Designing a minibinder against MopA

How can a small protein grip a surface that is part oily, part charged and part bare backbone? The site on the molybdenum-pterin-binding protein MopA, from Pseudomonadota, poses this problem. Its helices present aromatic rings beside charged groups, and a neighbouring loop offers small side chains and peptide bonds. Covering such a surface displaces water, so buried polar groups need new partners.

Target sequence, possibly a single domain: MAMPRSTPPTAPRRAIRPRVYLEPDASVGPGKIDLLRRIDATRSISAAARSMGMSYKRAWQLVDALNRDIGAPVVATATGGRGGGGASLTERGRALVDRYAALEDRLNAAAAPELASLQALVRRTR

Starting binder, 71 residues with a loop joining its two contacting helices: NKKQELLRKIAQKLQREAWKEVAEEEKKMEEEKAKNGEKSDLTDEEMKKLFEKTTKKYRKKYEKIKRKVLQ

Here is the predicted structure of the unmutated complex.
Amino acid sequence: MAMPRSTPPTAPRRAIRPRVYLEPDASVGPGKIDLLRRIDATRSISAAARSMGMSYKRAWQLVDALNRDIGAPVVATATGGRGGGGASLTERGRALVDRYAALEDRLNAAAAPELASLQALVRRTR
Amino acid sequence: NKKQELLRKIAQKLQREAWKEVAEEEKKMEEEKAKNGEKSDLTDEEMKKLFEKTTKKYRKKYEKIKRKVLQ
């Protein structure tokens, strides 16, 4: 008896996971948002990367890209708390995650009929 | 209050500078590796050490500024 994994380690996947382009040059997609959520949950960029099967360098590059795109840091490490490791979302990073989630929820709700229509194609034989 | 808002703006600026410094140093180290005929990408351990070093530097810098502002 082969059983798929029954418990995902992160939030459930949504059918529509948008990549959003914002002026002047920002690009925010589900991969970057998932990384921010994992940083929030683990308080560590290293632990977040590990939980997502992602190299530390790749995780760092994604956060750096978000910082540049948003024009402000979305992750705080240098100015908070005591020394050592630890990472947290900034106020701007929290807002980004929350507003992206709201957008994602609304898009999935609005497109439910079209999603059902697409789903009907997946199980066709021949 | 004005002091808290000033510190928030300073923290944001220093955080941007810290991220920029890591990115610049990463490129410099990768260029040096390429000149030596090595694989240019930094390893995860190298990147982690670079980030930790830079974070510590900027945390100390912020603490000095914070003390001056709160005087």
């Amino acid at each position: 008896m082969a059983m798929p994994r029954s418990t995902p380690p992160t939030a459930p996947r949504r059918a529509i996971r948008p990549r959003v382009y914002l002026e002047p040059d920002a690009s925010v997609g589900p991969g970057k948002i998932d990384l921010l959520r994992r940083i929030d949950a683990t308080r560590s960029i290293s632990a977040a990367a590990r939980s997502m099967g992602m190299s530390y360098k790749r995780a760092w590059q994604l956060v750096d890209a978000l910082n540049r795109d948003i024009g402000a840091p979305v992750v705080a490490t240098a100015t908070g708390g005591r020394g050592g490791g630890g990472a947290s979302l900034t106020e701007r990073g929290r807002a980004l995650v929350d507003r992206y989630a709201a957008l994602e929820d609304r898009l999935n709700a609005a497109a439910a009929p079209e999603l059902a229509s697409l789903q009907a194609l997946v199980r066709r034989t021949r | 209050n004005k002091k808290q808002e000033l510190l928030r703006k300073i923290a944001q600026k220093l955080q941007r500078e810290a991220w920029k410094e890591v990115a610049e140093e990463e490129k410099k180290m990768e260029e040096e590796k390429a000149k030596n005929g090595e694989k240019s990408d930094l390893t995860d351990e190298e990147m982690k050490k670079l980030f930790e070093k830079t974070t510590k530097k900027y945390r100390k810098k912020y603490e000095k500024i914070k003390r001056k502002v709160l005087q």

All structures and effects described here come from computer prediction, and real binding may differ. Each candidate is compared with the parent, the best design so far. Swaps are always in the binder, and target residues are identified as such.

1. What does Glu26Gln do? Glu26, in the first helix, forms a salt bridge with the target's Lys57. Prediction: The swap is harmless, and the parent stays. Gln26 only grazes target Lys57 and Trp60, and the binder's Trp19 loses contact with target Asp64. The bridge may be dispensable because the binder's Glu30 and Asp41 also pair with that lysine.

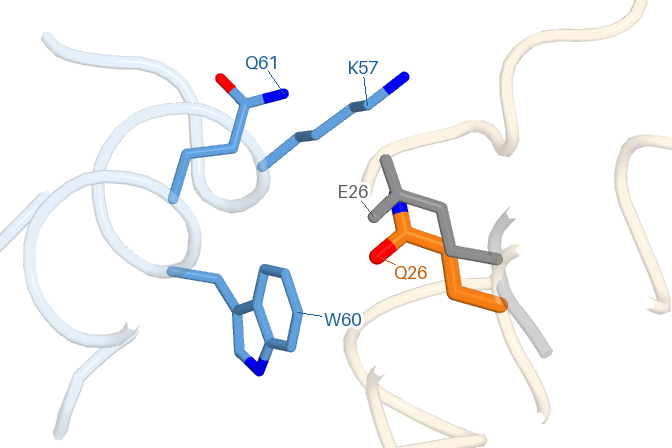
Glu26Gln near target Lys57, Trp60 and Gln61, with the old side chain gray, the new one orange and target residues blue. Each close-up shows one of several predicted models, with close polar atoms joined by dashes; the description keeps to bonds found in a majority of the models.

2. How does Leu14Ala + Gln15Leu + Leu42Tyr + Tyr62Gln fare? Gln15 lies against target Pro73, Ala76 and Ala78 and hydrogen-bonds to Thr77. Tyr62 rests on target Thr79, which Leu14 brushes, and Leu42 in the loop skims target Lys57. Prediction: The candidate ranks far lower and is dropped. The model cannot place it reliably on the target. Leucine cannot make Gln15's side-chain hydrogen bond, which is a plausible cause, but any of the four swaps could contribute.

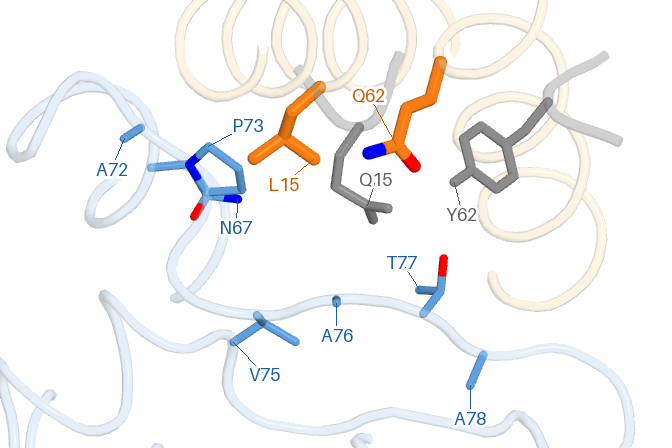
Gln15Leu and Tyr62Gln, with target Asn67, Pro73 and Val75 through Ala78.

3. What follows from Met47Ser? Met47, in the second helix, nestles against the target's Tyr56, Lys57 and Trp60. Prediction: This candidate is predicted to bind worse and is set aside. Its position on the target becomes uncertain. Serine is short and polar, so it probably leaves bare the rings and lysine stem that methionine covers.

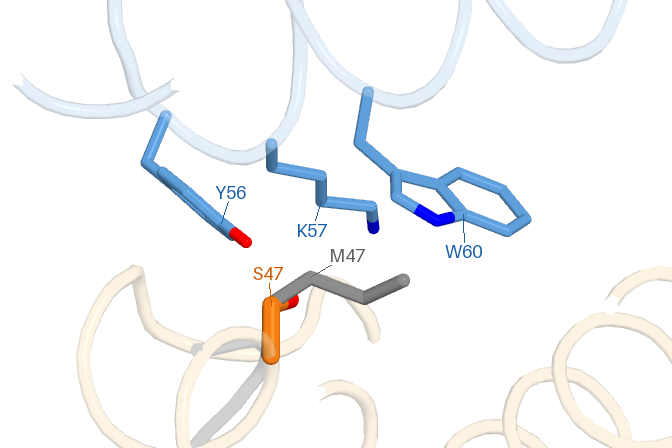
Met47Ser laid onto the parent's pose, beside target Tyr56, Lys57 and Trp60.

4. What about Trp19Val + Asp41Trp + Lys48Leu + Arg59Met? Trp19 sits against target Trp60, Val63, Asp64 and Val75. Asp41 pairs with target Lys57, Lys48 leans on target Tyr56, and Arg59 meets target Ala78 through packing and a backbone hydrogen bond. Prediction: A large loss is expected, so the parent stands. No dependable binding arrangement emerges. Removing a broad ring and a salt bridge could both be costly, though the effects cannot be separated here.

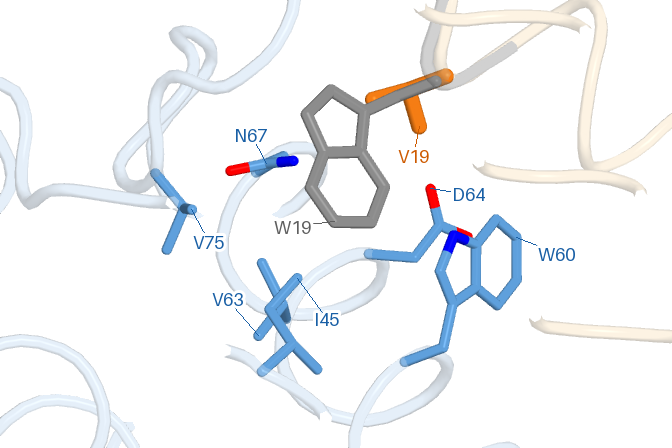
Trp19Val laid onto the parent's pose, among target Ile45, Trp60, Val63, Asp64, Asn67 and Val75.

5. Does Arg8Lys make a difference? Arg8, early in the first helix, has no lasting contact with the target. Prediction: The candidate ranks higher and becomes the parent. Lys8 forms a salt bridge with target Glu91, and the binder's Thr55 gains a hydrogen bond to target Thr77. Both side chains are positive, so the benefit may come from lysine's geometry or a small shift in how the binder sits.

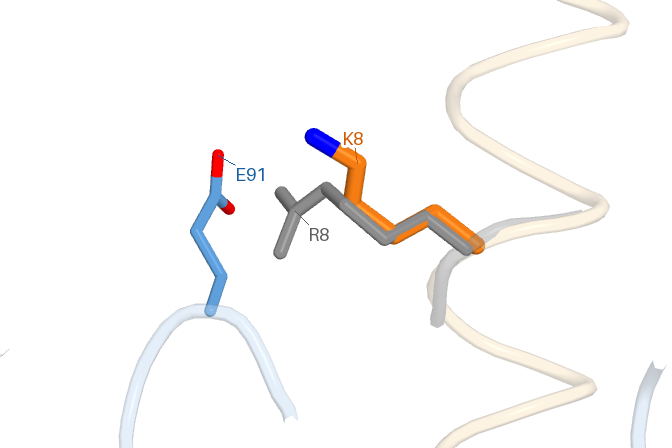
Arg8Lys with target Glu91.

6. What is the effect of Lys49Ala? Lys49 is in the second helix and makes no regular contact with the target. Prediction: The ranking is essentially unchanged, and the swap is not kept. Ala49 also stays clear of the target, while the binder's Phe51 picks up contact with target Tyr56. Alanine suits helices, and this position appears to contribute little to the interface.

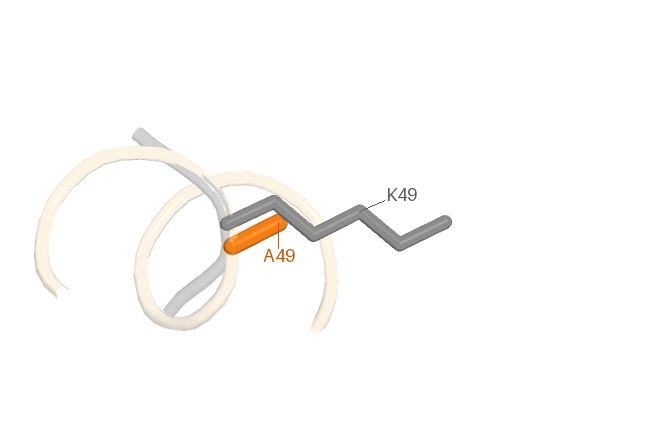
Lys49Ala, with no target residue close enough to draw.

7. Where does Glu26Gln + Met29Leu + Lys49Ala + Arg59Thr rank? Glu26 pairs with target Lys57, while Met29 and Lys49 have no steady partners on the target. In this parent, Arg59 hydrogen-bonds to the backbone of target Thr77, Ala78 and Gly84 and lies against Gly84. Prediction: The candidate is predicted to bind far better, and all four swaps carry forward. Thr59 rests on target Thr79, Gln26 gives up the salt bridge, and Leu29 and Ala49 remain off the interface. The binder's Lys48 gains a hydrogen bond to target Ser46, while Ala11 loses its packing on target Thr79. These contacts do not readily explain so large a gain, and no single swap can take the credit.

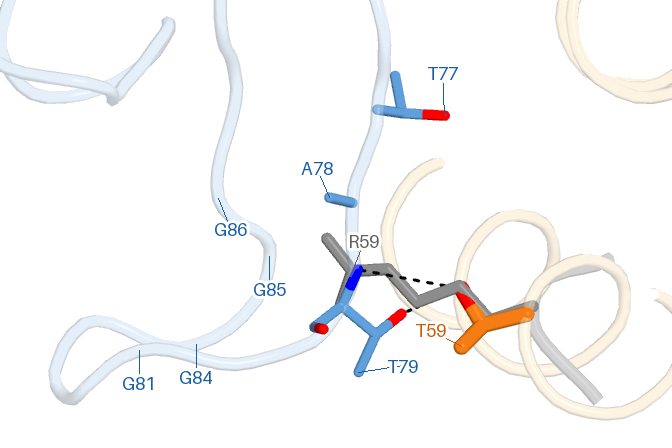
Arg59Thr beside target Thr77, Ala78, Thr79, Gly81 and Gly84 through Gly86.

8. What happens with Val22Ser? Val22, in the first helix, touches the target's Trp60. Prediction: The swap is predicted to be helpful, giving a new parent. Ser22 still meets that ring. The binder's Gln15 and Thr59 gain hydrogen bonds to the backbone of target Ala78, and Trp19 reaches target Asn67. A smaller side chain may let the helix settle more closely.

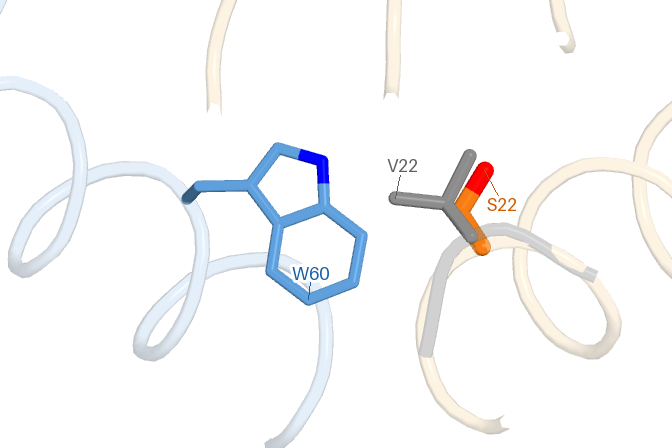
Val22Ser beside target Trp60.

9. What if position 59 reverts, with Thr59Arg? Thr59 now lies against target Ala78 and hydrogen-bonds to its backbone. Prediction: The two rank about level, so threonine stays. Arg59 keeps the packing and bonds to the backbone of target Thr77 instead. Either side chain seems able to serve this loop, which argues against Arg59Thr alone explaining the gain in candidate 7.

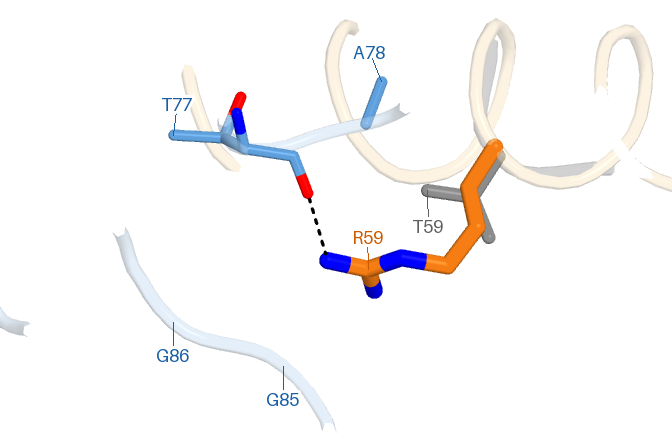
Thr59Arg with target Thr77, Ala78, Gly85 and Gly86.

10. How is Ala23Tyr received? Ala23, in the first helix, makes only glancing contact with target Trp60 and Asp64. Prediction: It brings a large predicted loss and is discarded. Tyr23 does pack against target Trp60, but the binder's Thr55 loses its hydrogen bond to target Thr77. The bulky ring may wedge the binder out of its preferred position, so an added contact need not help.

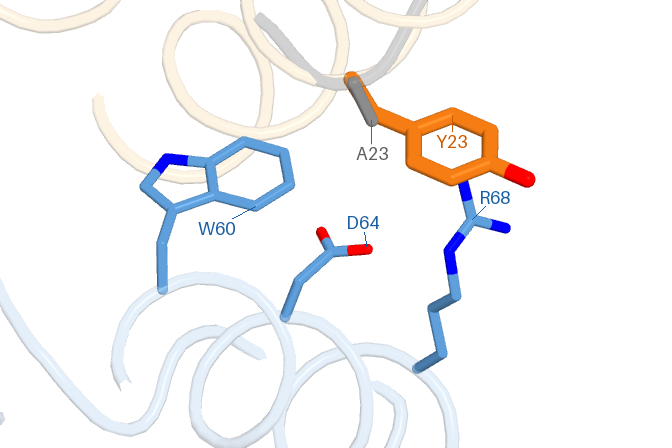
Ala23Tyr near target Trp60, Asp64 and Arg68.

11. What comes of Trp19Phe? Trp19 now touches the target's Ile45, Trp60, Val63, Asp64, Asn67 and Val75, and hydrogen-bonds to the Val75 backbone. Prediction: The candidate is predicted to bind much worse, and tryptophan stays. The model finds no convincing placement. Phenylalanine is aromatic but smaller, and it lacks tryptophan's ring NH, so it probably sacrifices both fit and a hydrogen bond. Valine in candidate 4 shares these shortcomings.

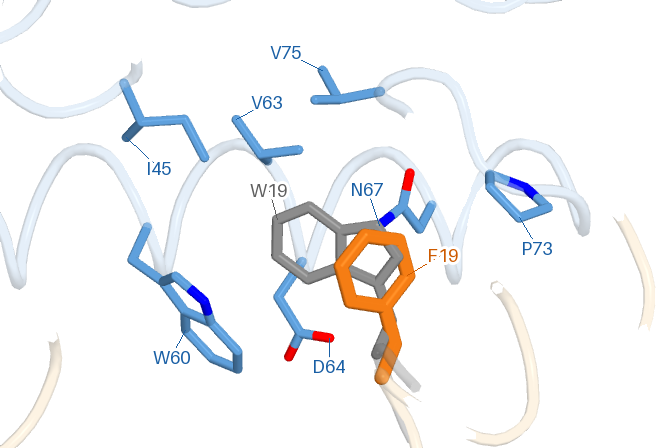
Trp19Phe laid onto the parent's pose, among target Ile45, Trp60, Val63, Asp64, Asn67, Pro73 and Val75.

12. Does Leu42Trp change anything? Leu42, in the binder's loop, only brushes the target's Lys57. Prediction: The candidate ranks far below the parent and is not kept. Trp42 makes the same faint contact. The binder's Gln26 now packs on target Trp60, but Gln15 and Thr59 lose their hydrogen bonds to the target's Ala78 backbone. The large ring may disturb the binder's loop and shift the helices, though the local contacts do not show how.

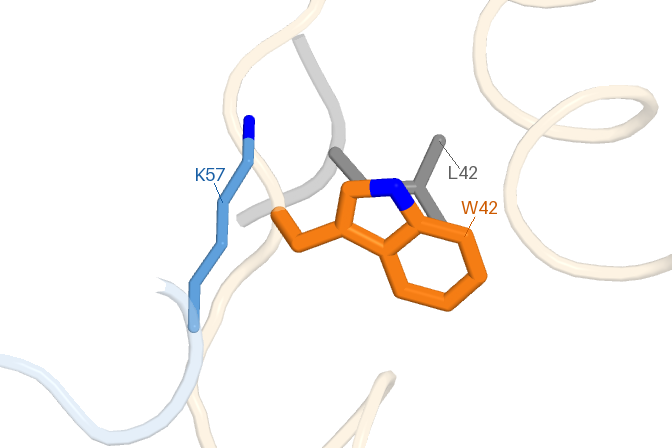
Leu42Trp near target Lys57.

13. How does Gln15Asn compare? Gln15 lies along target Pro73 and Ala76, and hydrogen-bonds to the side chain of Thr77 and the backbone of Thr77 and Ala78. Prediction: Little changes overall, and the parent is retained. Asn15 keeps its contacts with target Ala76 and Thr77 and bonds to the Val75 backbone in place of Ala78. The binder's Trp19 loses contact with target Asn67, and Thr55 its hydrogen bond to target Thr77. The shorter amide apparently finds enough partners, which fits the idea that leucine in candidate 2 lacks the needed polarity.

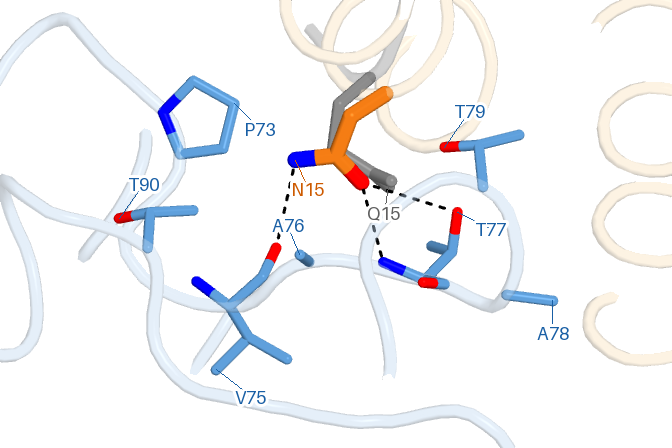
Gln15Asn with target Pro73, Val75 through Thr79, and Thr90.

14. What results from Ile10Val + Ala18Ile + Glu46Gln + Phe51Met? Phe51, in the second helix, presses against target Trp60 and Thr77. The other three have no persistent target contact. Prediction: The set is predicted to be very harmful and is dropped. The complex has no well-defined arrangement. Losing the flat ring of Phe51 is the obvious suspect, but the other swaps could unsettle the binder's own fold.

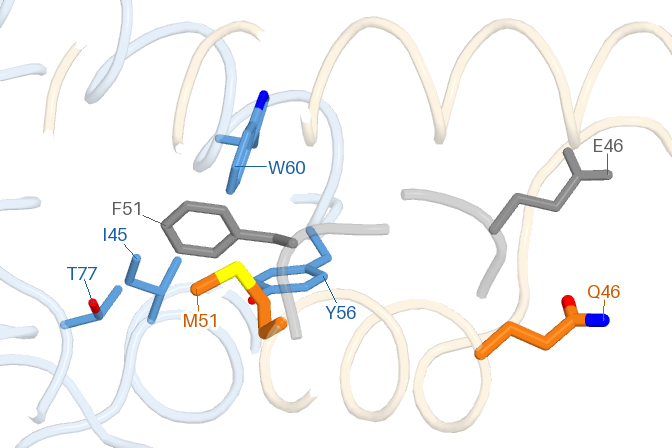
Phe51Met and Glu46Gln, with target Ile45, Tyr56, Trp60 and Thr77.

15. What does Gln12Thr bring? Gln12, in the first helix, just reaches the target's Pro73. Prediction: There is no clear gain or loss, so glutamine remains. Thr12 touches the proline just as lightly, and the binder's Arg16 gains a hydrogen bond to the backbone of target Gly71. This edge position seems to accept either polar side chain.

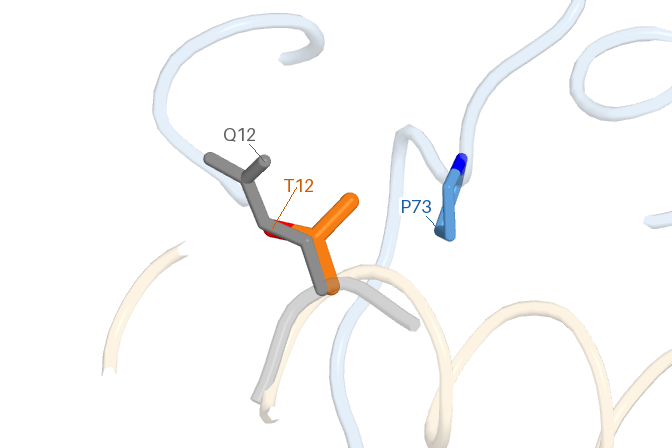
Gln12Thr near target Pro73.

16. How does Met47Phe turn out? Met47 still lies against the target's Tyr56, Lys57 and Trp60. Prediction: The candidate ranks lower, and methionine is kept. Phe47 touches the same residues, so the contacts alone do not explain the loss. Together with Met47Ser, this suggests that the space suits a long, flexible, nonpolar chain better than a small polar group or a rigid ring.

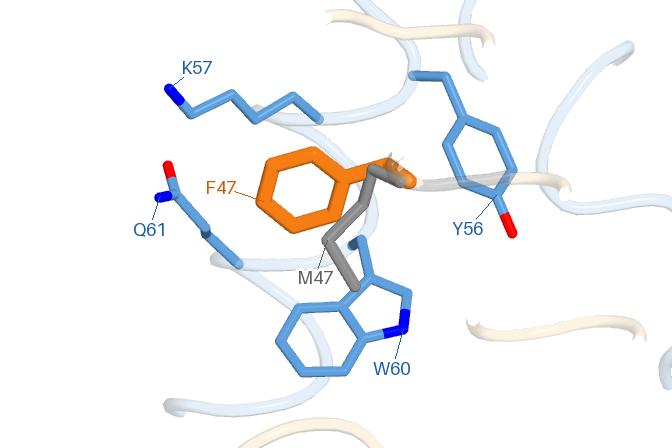
Met47Phe beside target Tyr56, Lys57, Trp60 and Gln61.

The best design overall is candidate 8, which carries Arg8Lys + Val22Ser + Glu26Gln + Met29Leu + Lys49Ala + Arg59Thr. It is predicted to bind far better than the starting binder, with a confidently modelled interface.

Final sequence: NKKQELLKKIAQKLQREAWKESAEEQKKLEEEKAKNGEKSDLTDEEMKALFEKTTKKYTKKYEKIKRKVLQ

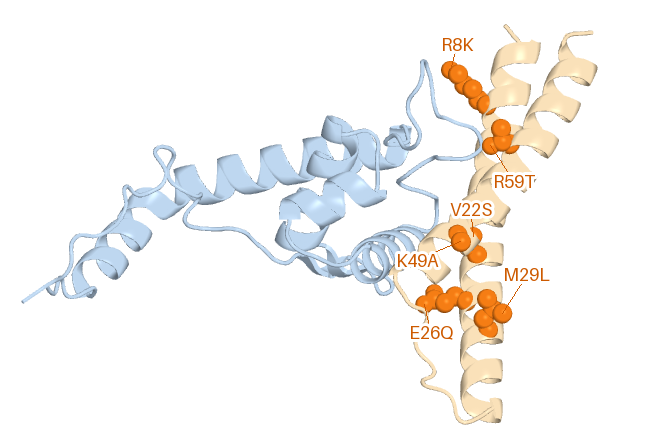
The final complex, with the target pale blue, the binder pale orange and side chains that differ from the start as orange spheres.

What does MopA want from a binder? The predictions favor a close fit around the target's Trp60. The binder needs tryptophan at 19, offering both bulk and a hydrogen bond to the target's Val75 backbone, and flexible methionine at 47. Phe51 is worth keeping, although it is never tested alone. Small residues are favored at 22 and 23, here serine and alanine.

Along the target loop from Pro73 to Thr79, the predictions favor hydrogen-bonding partners: glutamine or asparagine at binder position 15, and threonine or arginine at 59, supported by Thr55 and Tyr62. The binder's Glu30 and Asp41 pair with target Lys57, and Asp44 bonds to the backbone of target Tyr56 and Lys57, while a charge at 26 appears optional. Lysine is preferred over arginine at 8, though its salt bridge is not a steady feature of the final model. Positions 12 and 49 tolerate the swaps tried.

The predictions argue against shrinking Trp19, replacing Met47 with serine or phenylalanine, and placing large aromatic rings at 23 or 42.